The target is the molybdopterin synthase sulfur carrier subunit from the Bacteroidota/Chlorobiota group.

Target sequence: MMVTVRLPGSLRSFAGNKSECSMDGATVDEVLQNLTKQYAGLRFQLYAESGELRRFVNIFVNKDDIRGLHAGHTNVRTGDVISIIPSIAGG

Starting minibinder sequence: SSPEEIRQRIRSLNLLATTKENVEDQLEFARDVAEDSPKKKEKLKTIEEIEKLKEKLKELVPEVPNLSYKEIRKKVRKLVKEIKEKLDKVLN

Here is the predicted structure of the unmutated complex.
């Protein structure tokens, strides 16, 4: 499935300054793995050393938080939009 | 200014810039959510309130020379708490 990944302004410098990337995958996990394989700098922004997605990285499929779906196992379809939105740190 | 004072000011400015950037990321998404919502008018009003809180973050920049990093962080944390509460209303 070919999906659009929308990157927030704070992450664009890690992905060649692109606001959006077309990426292949059947699930959110597969899409993010393929994205971070192509952009190694995003790997360190999105994933902890454990290999798990950082807790303050929020992922939406079309506008639905994947934590209310099947998390990383959430299925995607061609034309879906994945949005990556970091939580507000605040120090 | 001593090297330590300069380092503290840099920490404060980085915190403010990073926080503002995080808020802008959230607002970009929140506007998309609001645009498609049956409660669009109500959510856009809440977004306007978040914009005003974001302006309060900007107003801390000239205070950096006069406040410690701890004081700046405390003010930022208070604003972030309010912003997060309002974002929850838009996104949920």
């Amino acid at each position: 499935m070919m999906v659009t990944v929308r990157l927030p302004g704070s992450l664009r410098s890690f992905a060649g300054n692109k606001s959006e990337c077309s990426m292949d995958g059947a699930t959110v996990d597969e899409v993010l793995q393929n994205l971070t394989k192509q952009y190694a700098g995003l790997r360190f922004q999105l994933y902890a050393e454990s290999g798990e997605l950082r807790r303050f990285v929020n992922i939406f499929v079309n506008k639905d938080d994947i934590r209310g779906l099947h998390a990383g196992h959430t299925n995607v379809r061609t034309g879906d939009v994945i949005s990556i939105i970091p939580s507000i740190a605040g120090g | 200014s001593s090297p330590e004072e300069i380092r503290q000011r840099i920490r404060s400015l980085n915190l403010l810039a990073t926080t503002k950037e995080n808020v802008e990321d959230q607002l970009e998404f929140a506007r998309d959510v609001a645009e498609d919502s049956p409660k669009k008018k109500e959510k856009l009003k809440t977004i306007e309130e978040i914009e005003k809180l974001k302006e309060k973050l900007k107003e801390l920049v000239p205070e950096v020379p006069n406040l410690s990093y701890k004081e700046i962080r405390k003010k930022v944390r208070k604003l972030v708490k309010e912003i997060k509460e309002k974002l929850d209303k838009v996104l949920n």

All structures and binding effects described here are computed predictions, not laboratory measurements.

What happens if the binder's first helix takes Gln26 to Leu, Glu28 to Asp and Phe29 to Glu? Gln26 touches the target's Ile85 and Ile88 and hydrogen-bonds to its Pro86 backbone, Glu28 forms a salt bridge with its Arg12, and Phe29 rests against its Phe60, Lys63, Ser83 and Ile85. The variant is predicted to bind far worse, with no reliable placement. Putting a charge on a largely hydrophobic patch may be costly, but no substitution is isolated.

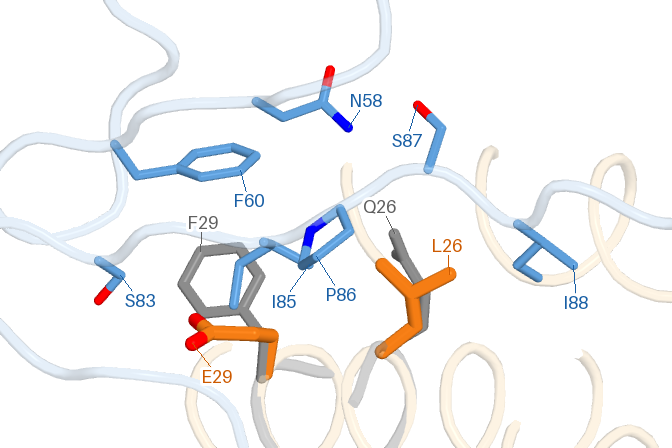
Gln26 to Leu and Phe29 to Glu, overlaid on the earlier pose near target Phe60, Ile85 and Ile88, with old side chains gray, new ones orange and target residues blue. These views use one predicted model apiece and draw its polar contacts as dashes; the text goes by what most predictions agree on, which may be fewer bonds.

How about Lys84 to Ala, in the third helix? The lysine lies against the target's Ile88 and hydrogen-bonds to its backbone. Predicted binding is far worse, and the pose becomes uncertain. Alanine probably lacks both the reach and the side-chain donor needed to hold this loop.

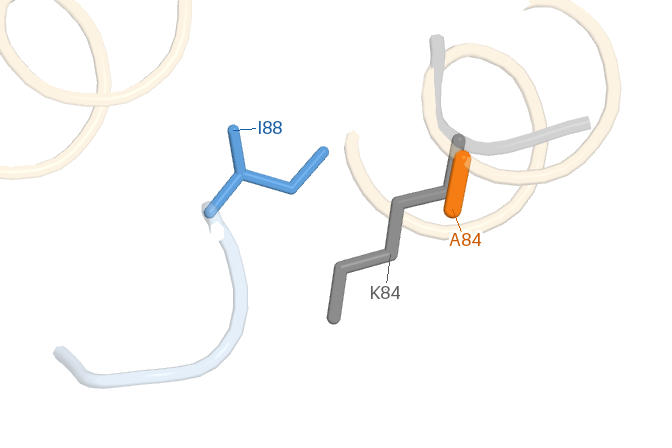
Lys84 to Ala beside target Ile88.

And Glu21 to Ala, where the first-helix glutamate touches the target's Ser10? Predicted binding is about the same. Alanine makes no lasting contact, suggesting that glutamate brings little net benefit.

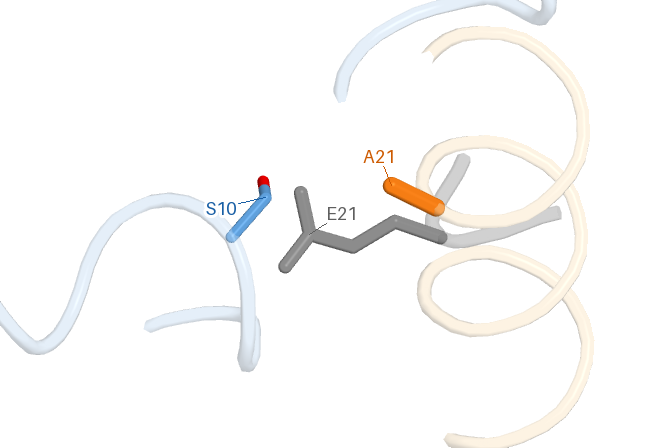
Glu21 to Ala beside target Ser10.

What of Glu21 to Asp, Gln26 to Leu and Phe29 to His together? The old residues meet the target at Ser10, the Ile85 to Ile88 stretch and the Phe60 patch, respectively. This variant is predicted to bind far worse and has no dependable pose. Leucine cannot form a side-chain hydrogen bond and histidine is more polar than phenylalanine, though their effects cannot be separated.

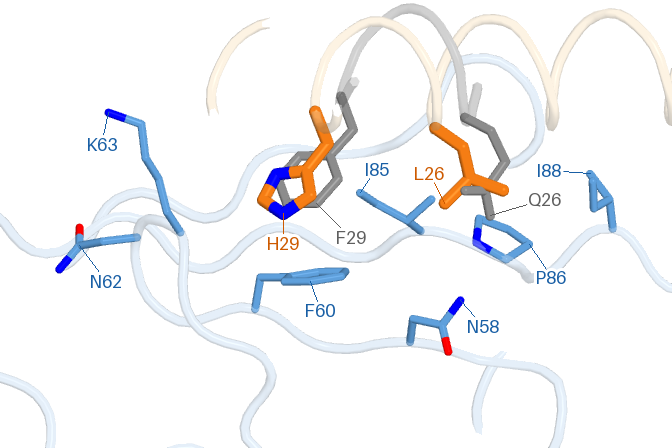
Phe29 to His and Gln26 to Leu near target Phe60, Ile85 and Pro86.

What does Glu21 to Gln do at the contact with the target's Ser10? It is predicted to bind better and becomes the best design so far. Glutamine still touches Ser10. Perhaps it helps to shed the charge while keeping the contact, whereas alanine gives up both.

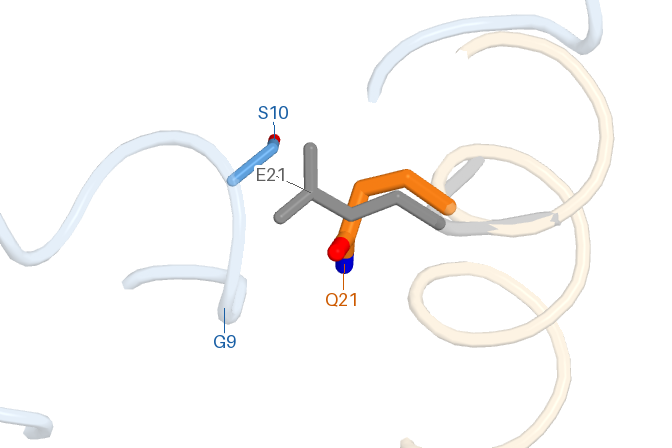
Glu21 to Gln near target Gly9 and Ser10.

What if that design takes Asn14 to Glu, Gln21 to Glu and, in the second helix, Lys54 to Leu? Only Gln21 has a steady target contact, with Ser10. The combination is predicted to bind worse. Glu21 still touches Ser10, and the other two remain out of contact. Undoing the previous gain could explain this, though the others may contribute.

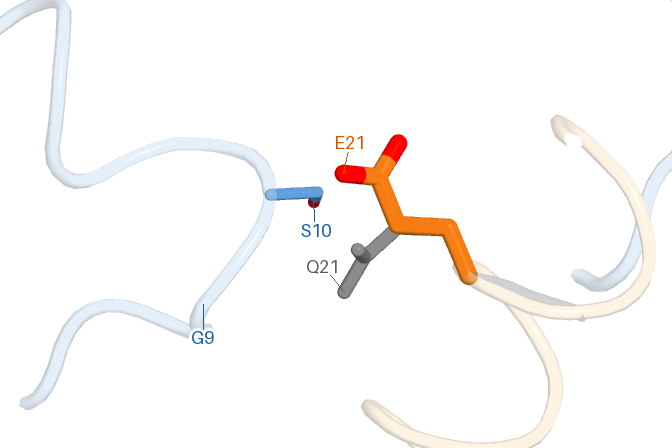
Gln21 to Glu near target Gly9 and Ser10.

How do Glu28 to Ser, Asp36 to Glu and Val76 to Phe fare? The two first-helix acids form salt bridges with the target's Arg12 and Lys63, respectively, and third-helix Val76 touches its Gly90. Together they are predicted to bind far worse. Ser28 hydrogen-bonds to the target's Arg6 instead, Glu36 keeps its bridge, and Phe76 meets the target's Gly91. The binder's Asn22 trades the target's Ile88 and Ala89 for Ser87, and its Asp25 loses a bond to the Ser10 backbone. The lost bridge or the broader shift could be responsible.

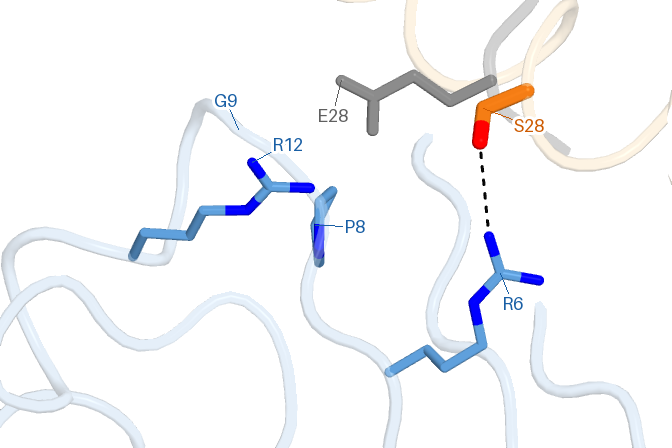
Glu28 to Ser near target Arg6 and Arg12.

What follows from Asn22 to Gln? This first-helix asparagine touches the target's Ser87 and Ile88 and hydrogen-bonds to its Ala89 backbone. The variant is predicted to bind better, making it the best design so far. Glutamine keeps the Ile88 and Ala89 interactions but leaves Ser87. Its extra length may ease the bond's geometry, although the contacts alone do not explain the gain.

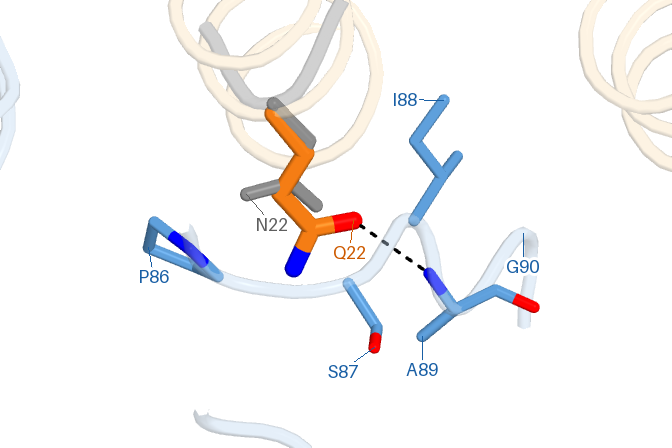
Asn22 to Gln beside target Ser87, Ile88 and Ala89.

What about Asp32 to Lys, at a first-helix salt bridge with the target's Arg6? Predicted binding hardly changes, and the substitution is set aside. Lysine lies against Arg6 despite their like charges, while the binder's Phe29 leaves the target's Lys63. The bridge seems to be worth little.

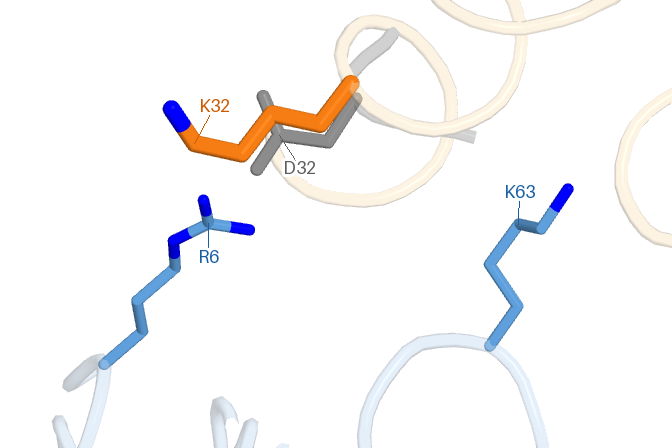
Asp32 to Lys near target Arg6 and Lys63.

Does Arg7 to Lys matter, at a first-helix position with no steady target contact? The variant is predicted to bind about as well. Lysine keeps the charge and also stays clear of the target, so presumably little changes.

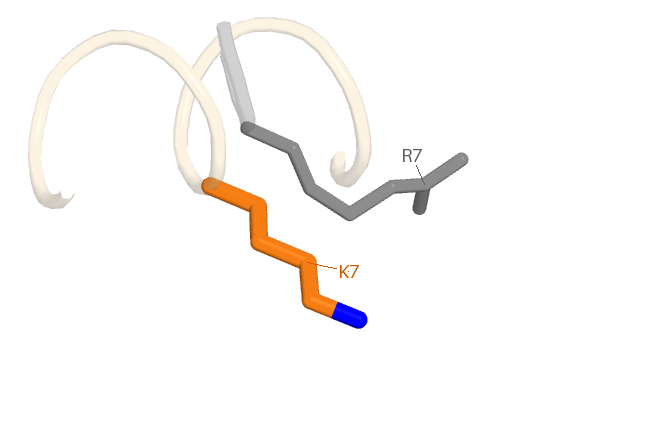
Arg7 to Lys, with no target residue close enough to draw.

What comes of Asp25 to Asn? This first-helix aspartate touches the target's Pro8 and Pro86 and hydrogen-bonds to the backbone of Gly9 and Ser10, as well as the Ser10 side chain. The prediction is for far worse binding. Asparagine retains only Pro8 and the Ser10 side-chain bond, and the binder's Phe29 loses the target's Lys63. A carboxylate probably suits the backbone NH groups where the target's helix begins, and an amide replaces one accepting oxygen with a donor.

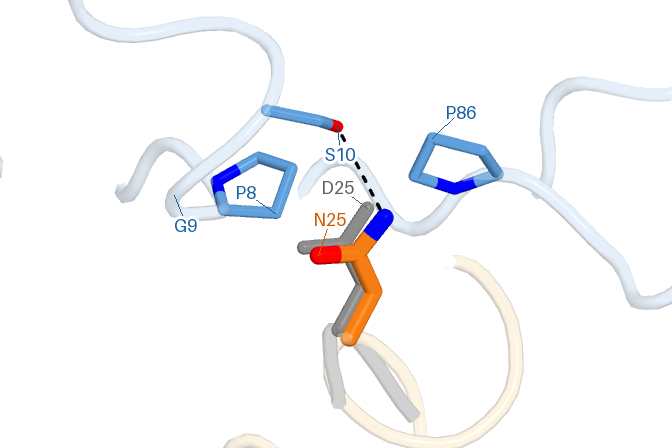
Asp25 to Asn among target Pro8, Gly9, Ser10 and Pro86.

And Asp36 to Pro, where the aspartate pairs with the target's Lys63? This is predicted to bind far worse, with no trustworthy pose. Proline removes the charge and lacks a backbone NH, so it may distort the helix as well as break the bridge.

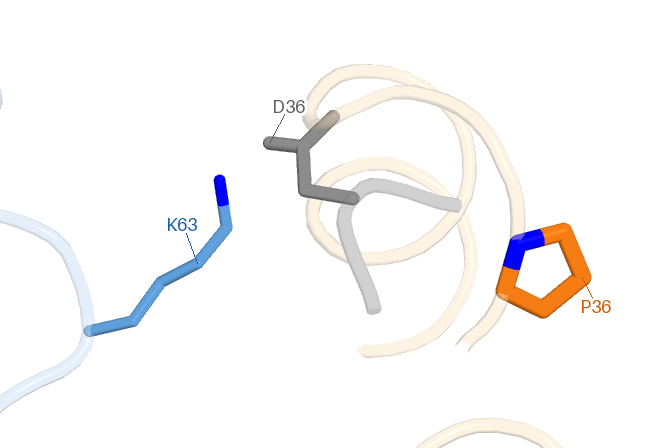
Asp36 to Pro, overlaid on the earlier pose beside target Lys63.

What happens with Phe29 to Met, where the ring meets the target's Phe60, Lys63, Ser83 and Ile85? Predicted binding is far worse. Methionine reaches only Phe60 and Ile85. Hydrophobicity alone seems insufficient, and a broad nonpolar ring likely covers this surface best, consistent with the variants carrying Glu or His here.

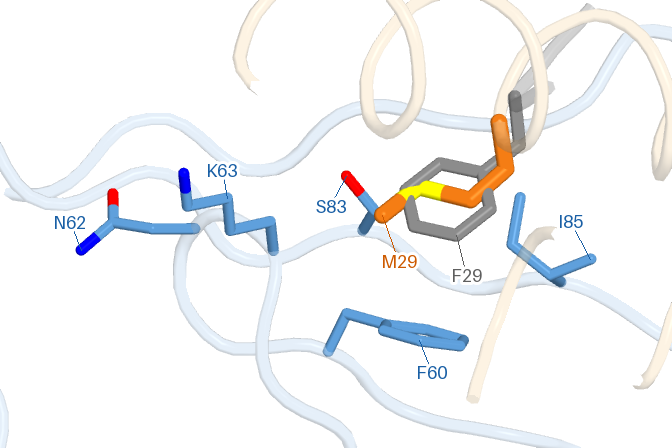
Phe29 to Met near target Phe60, Lys63, Ser83 and Ile85.

How does Asp32 to Ser compare, again at the bridge with the target's Arg6? Binding is predicted to stay about level. Serine only grazes the target's Lys63. With acidic, basic and neutral residues faring alike, this position appears tolerant.

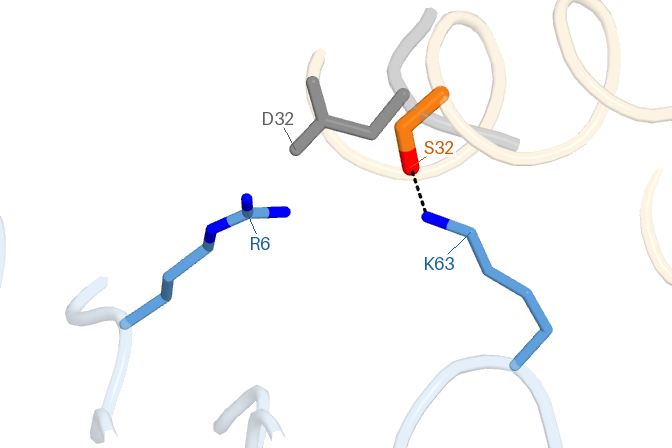
Asp32 to Ser near target Arg6 and Lys63.

What if Gln26 to Asn, Asp32 to Lys and Lys54 to Leu come together? Gln26 touches the target's Ile85 and Ile88 and bonds to its Pro86 backbone, Asp32 pairs with its Arg6, and Lys54 has no steady contact. The variant is predicted to bind better, and all three enter the best design so far. Asn26 preserves glutamine's interactions, Lys32 lies against Arg6, and Leu54 stays out of contact. The binder's Asp25, Phe29 and Lys84 each give up some contact. Lys32 alone made little difference, so the shorter amide or a steadier second helix may help, but neither is isolated.

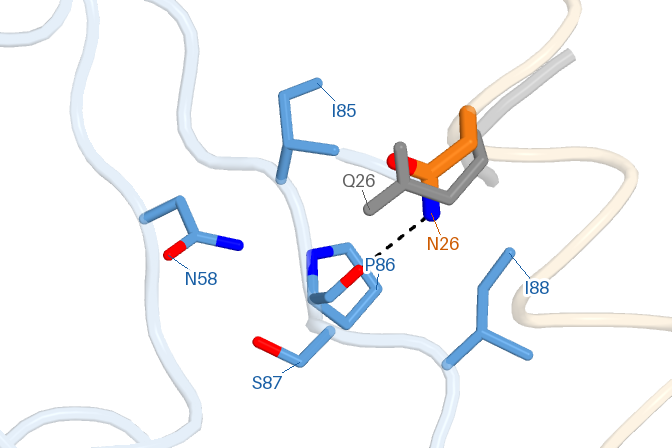
Gln26 to Asn near target Ile85, Pro86 and Ile88.

What of Asn26 to Val, Asp36 to Trp and Arg73 to His? Asn26 holds the target's Ile85, Pro86 and Ile88, Asp36 now touches its Lys63 and bonds to it through the binder's backbone, and third-helix Arg73 brushes its Gly90 and Gly91. This set is predicted to bind far worse and cannot be placed reliably. Valine, like leucine earlier, forfeits the side-chain hydrogen bond, though tryptophan's bulk or the histidine could also matter.

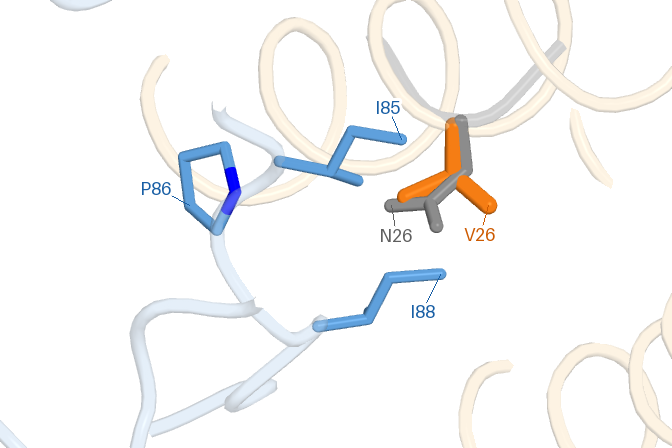
Asn26 to Val near target Ile85, Pro86 and Ile88.

How does Thr19 to Tyr fare, where the first-helix threonine just skims the target's Ile88 and Gly90? It is predicted to bind far worse. Tyrosine touches the target's Ile88 and Ala89 and bonds to the Ala89 backbone, and the binder's Asp25 and Lys84 regain contacts. However, its Leu15, Val23 and Asn26 lose the target's Gly90, Ile88 and Ile85, respectively. The ring may push the target's tail out of its seat.

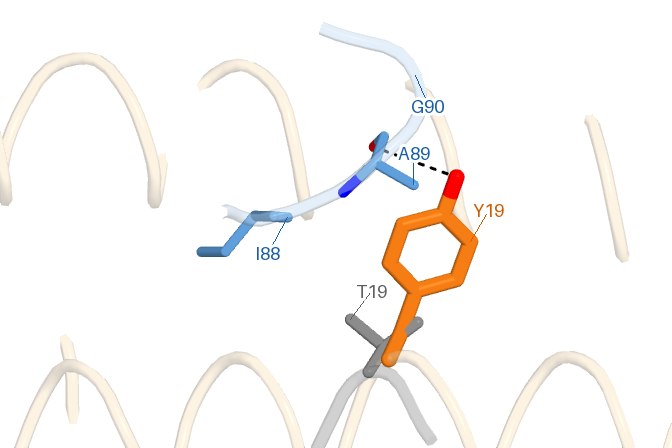
Thr19 to Tyr beside target Ile88, Ala89 and Gly90.

And Val33 to Gln, where the first-helix valine touches the target's Lys63? Predicted binding is much the same, so valine stays. Glutamine keeps that contact, while the binder's Asp25 regains the target's Ser10 backbone and its Asn26 loses Ile85. These shifts may roughly cancel.

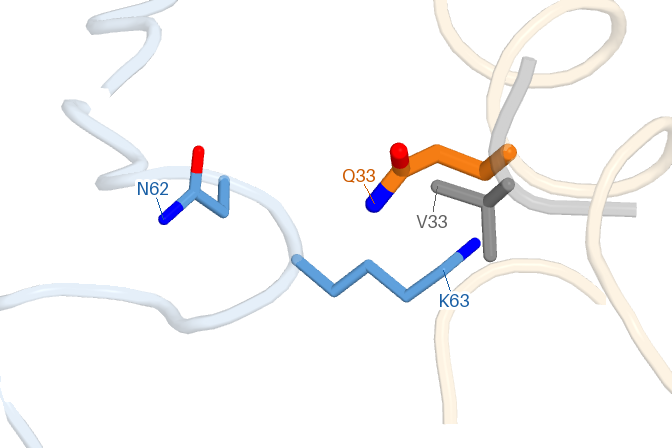
Val33 to Gln near target Asn62 and Lys63.

The best design overall carries Glu21 to Gln, Asn22 to Gln, Gln26 to Asn, Asp32 to Lys and Lys54 to Leu. It is predicted to bind far better than the start, with a confidently modelled interface.

Final sequence: SSPEEIRQRIRSLNLLATTKQQVEDNLEFARKVAEDSPKKKEKLKTIEEIEKLLEKLKELVPEVPNLSYKEIRKKVRKLVKEIKEKLDKVLN

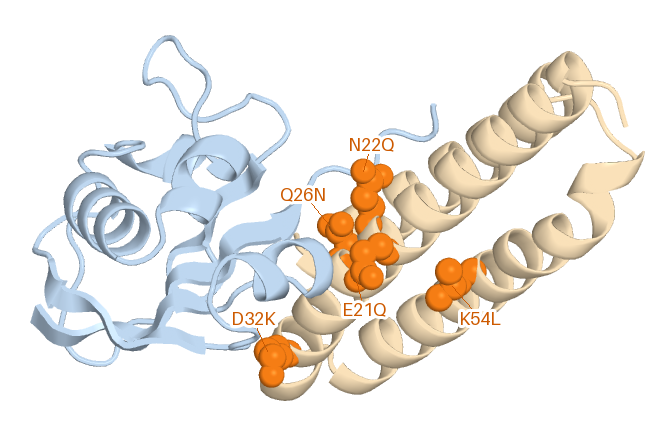
The final complex, with the target pale blue, the binder pale orange and side chains that differ from the start as orange spheres.

What, then, does this target want? The predictions favor a binder with a carboxylate at 25 for the target's Gly9 and Ser10, phenylalanine at 29 over its Phe60 and Ile85, and lysine at 84 reaching its Ile88 backbone. They favor neutral amides too: glutamine at 21 beside Ser10, glutamine at 22 for the Ala89 backbone and, less certainly, asparagine at 26 for the Pro86 backbone. The binder's Leu15, Val23, Val76 and Val80 give the target's tail a nonpolar seat, with its Arg77 bonding to the terminal Gly91. Glu28 is prudent to keep opposite the target's Arg12, though it was never changed alone, while binder positions 7, 32 and 33 tolerate the substitutions tried.

The predictions argue against tyrosine at 19, asparagine at 25, methionine at 29, proline at 36 and alanine at 84. Nonpolar residues at 26 and polar ones at 29 also look unfavorable, though they appear only in combinations.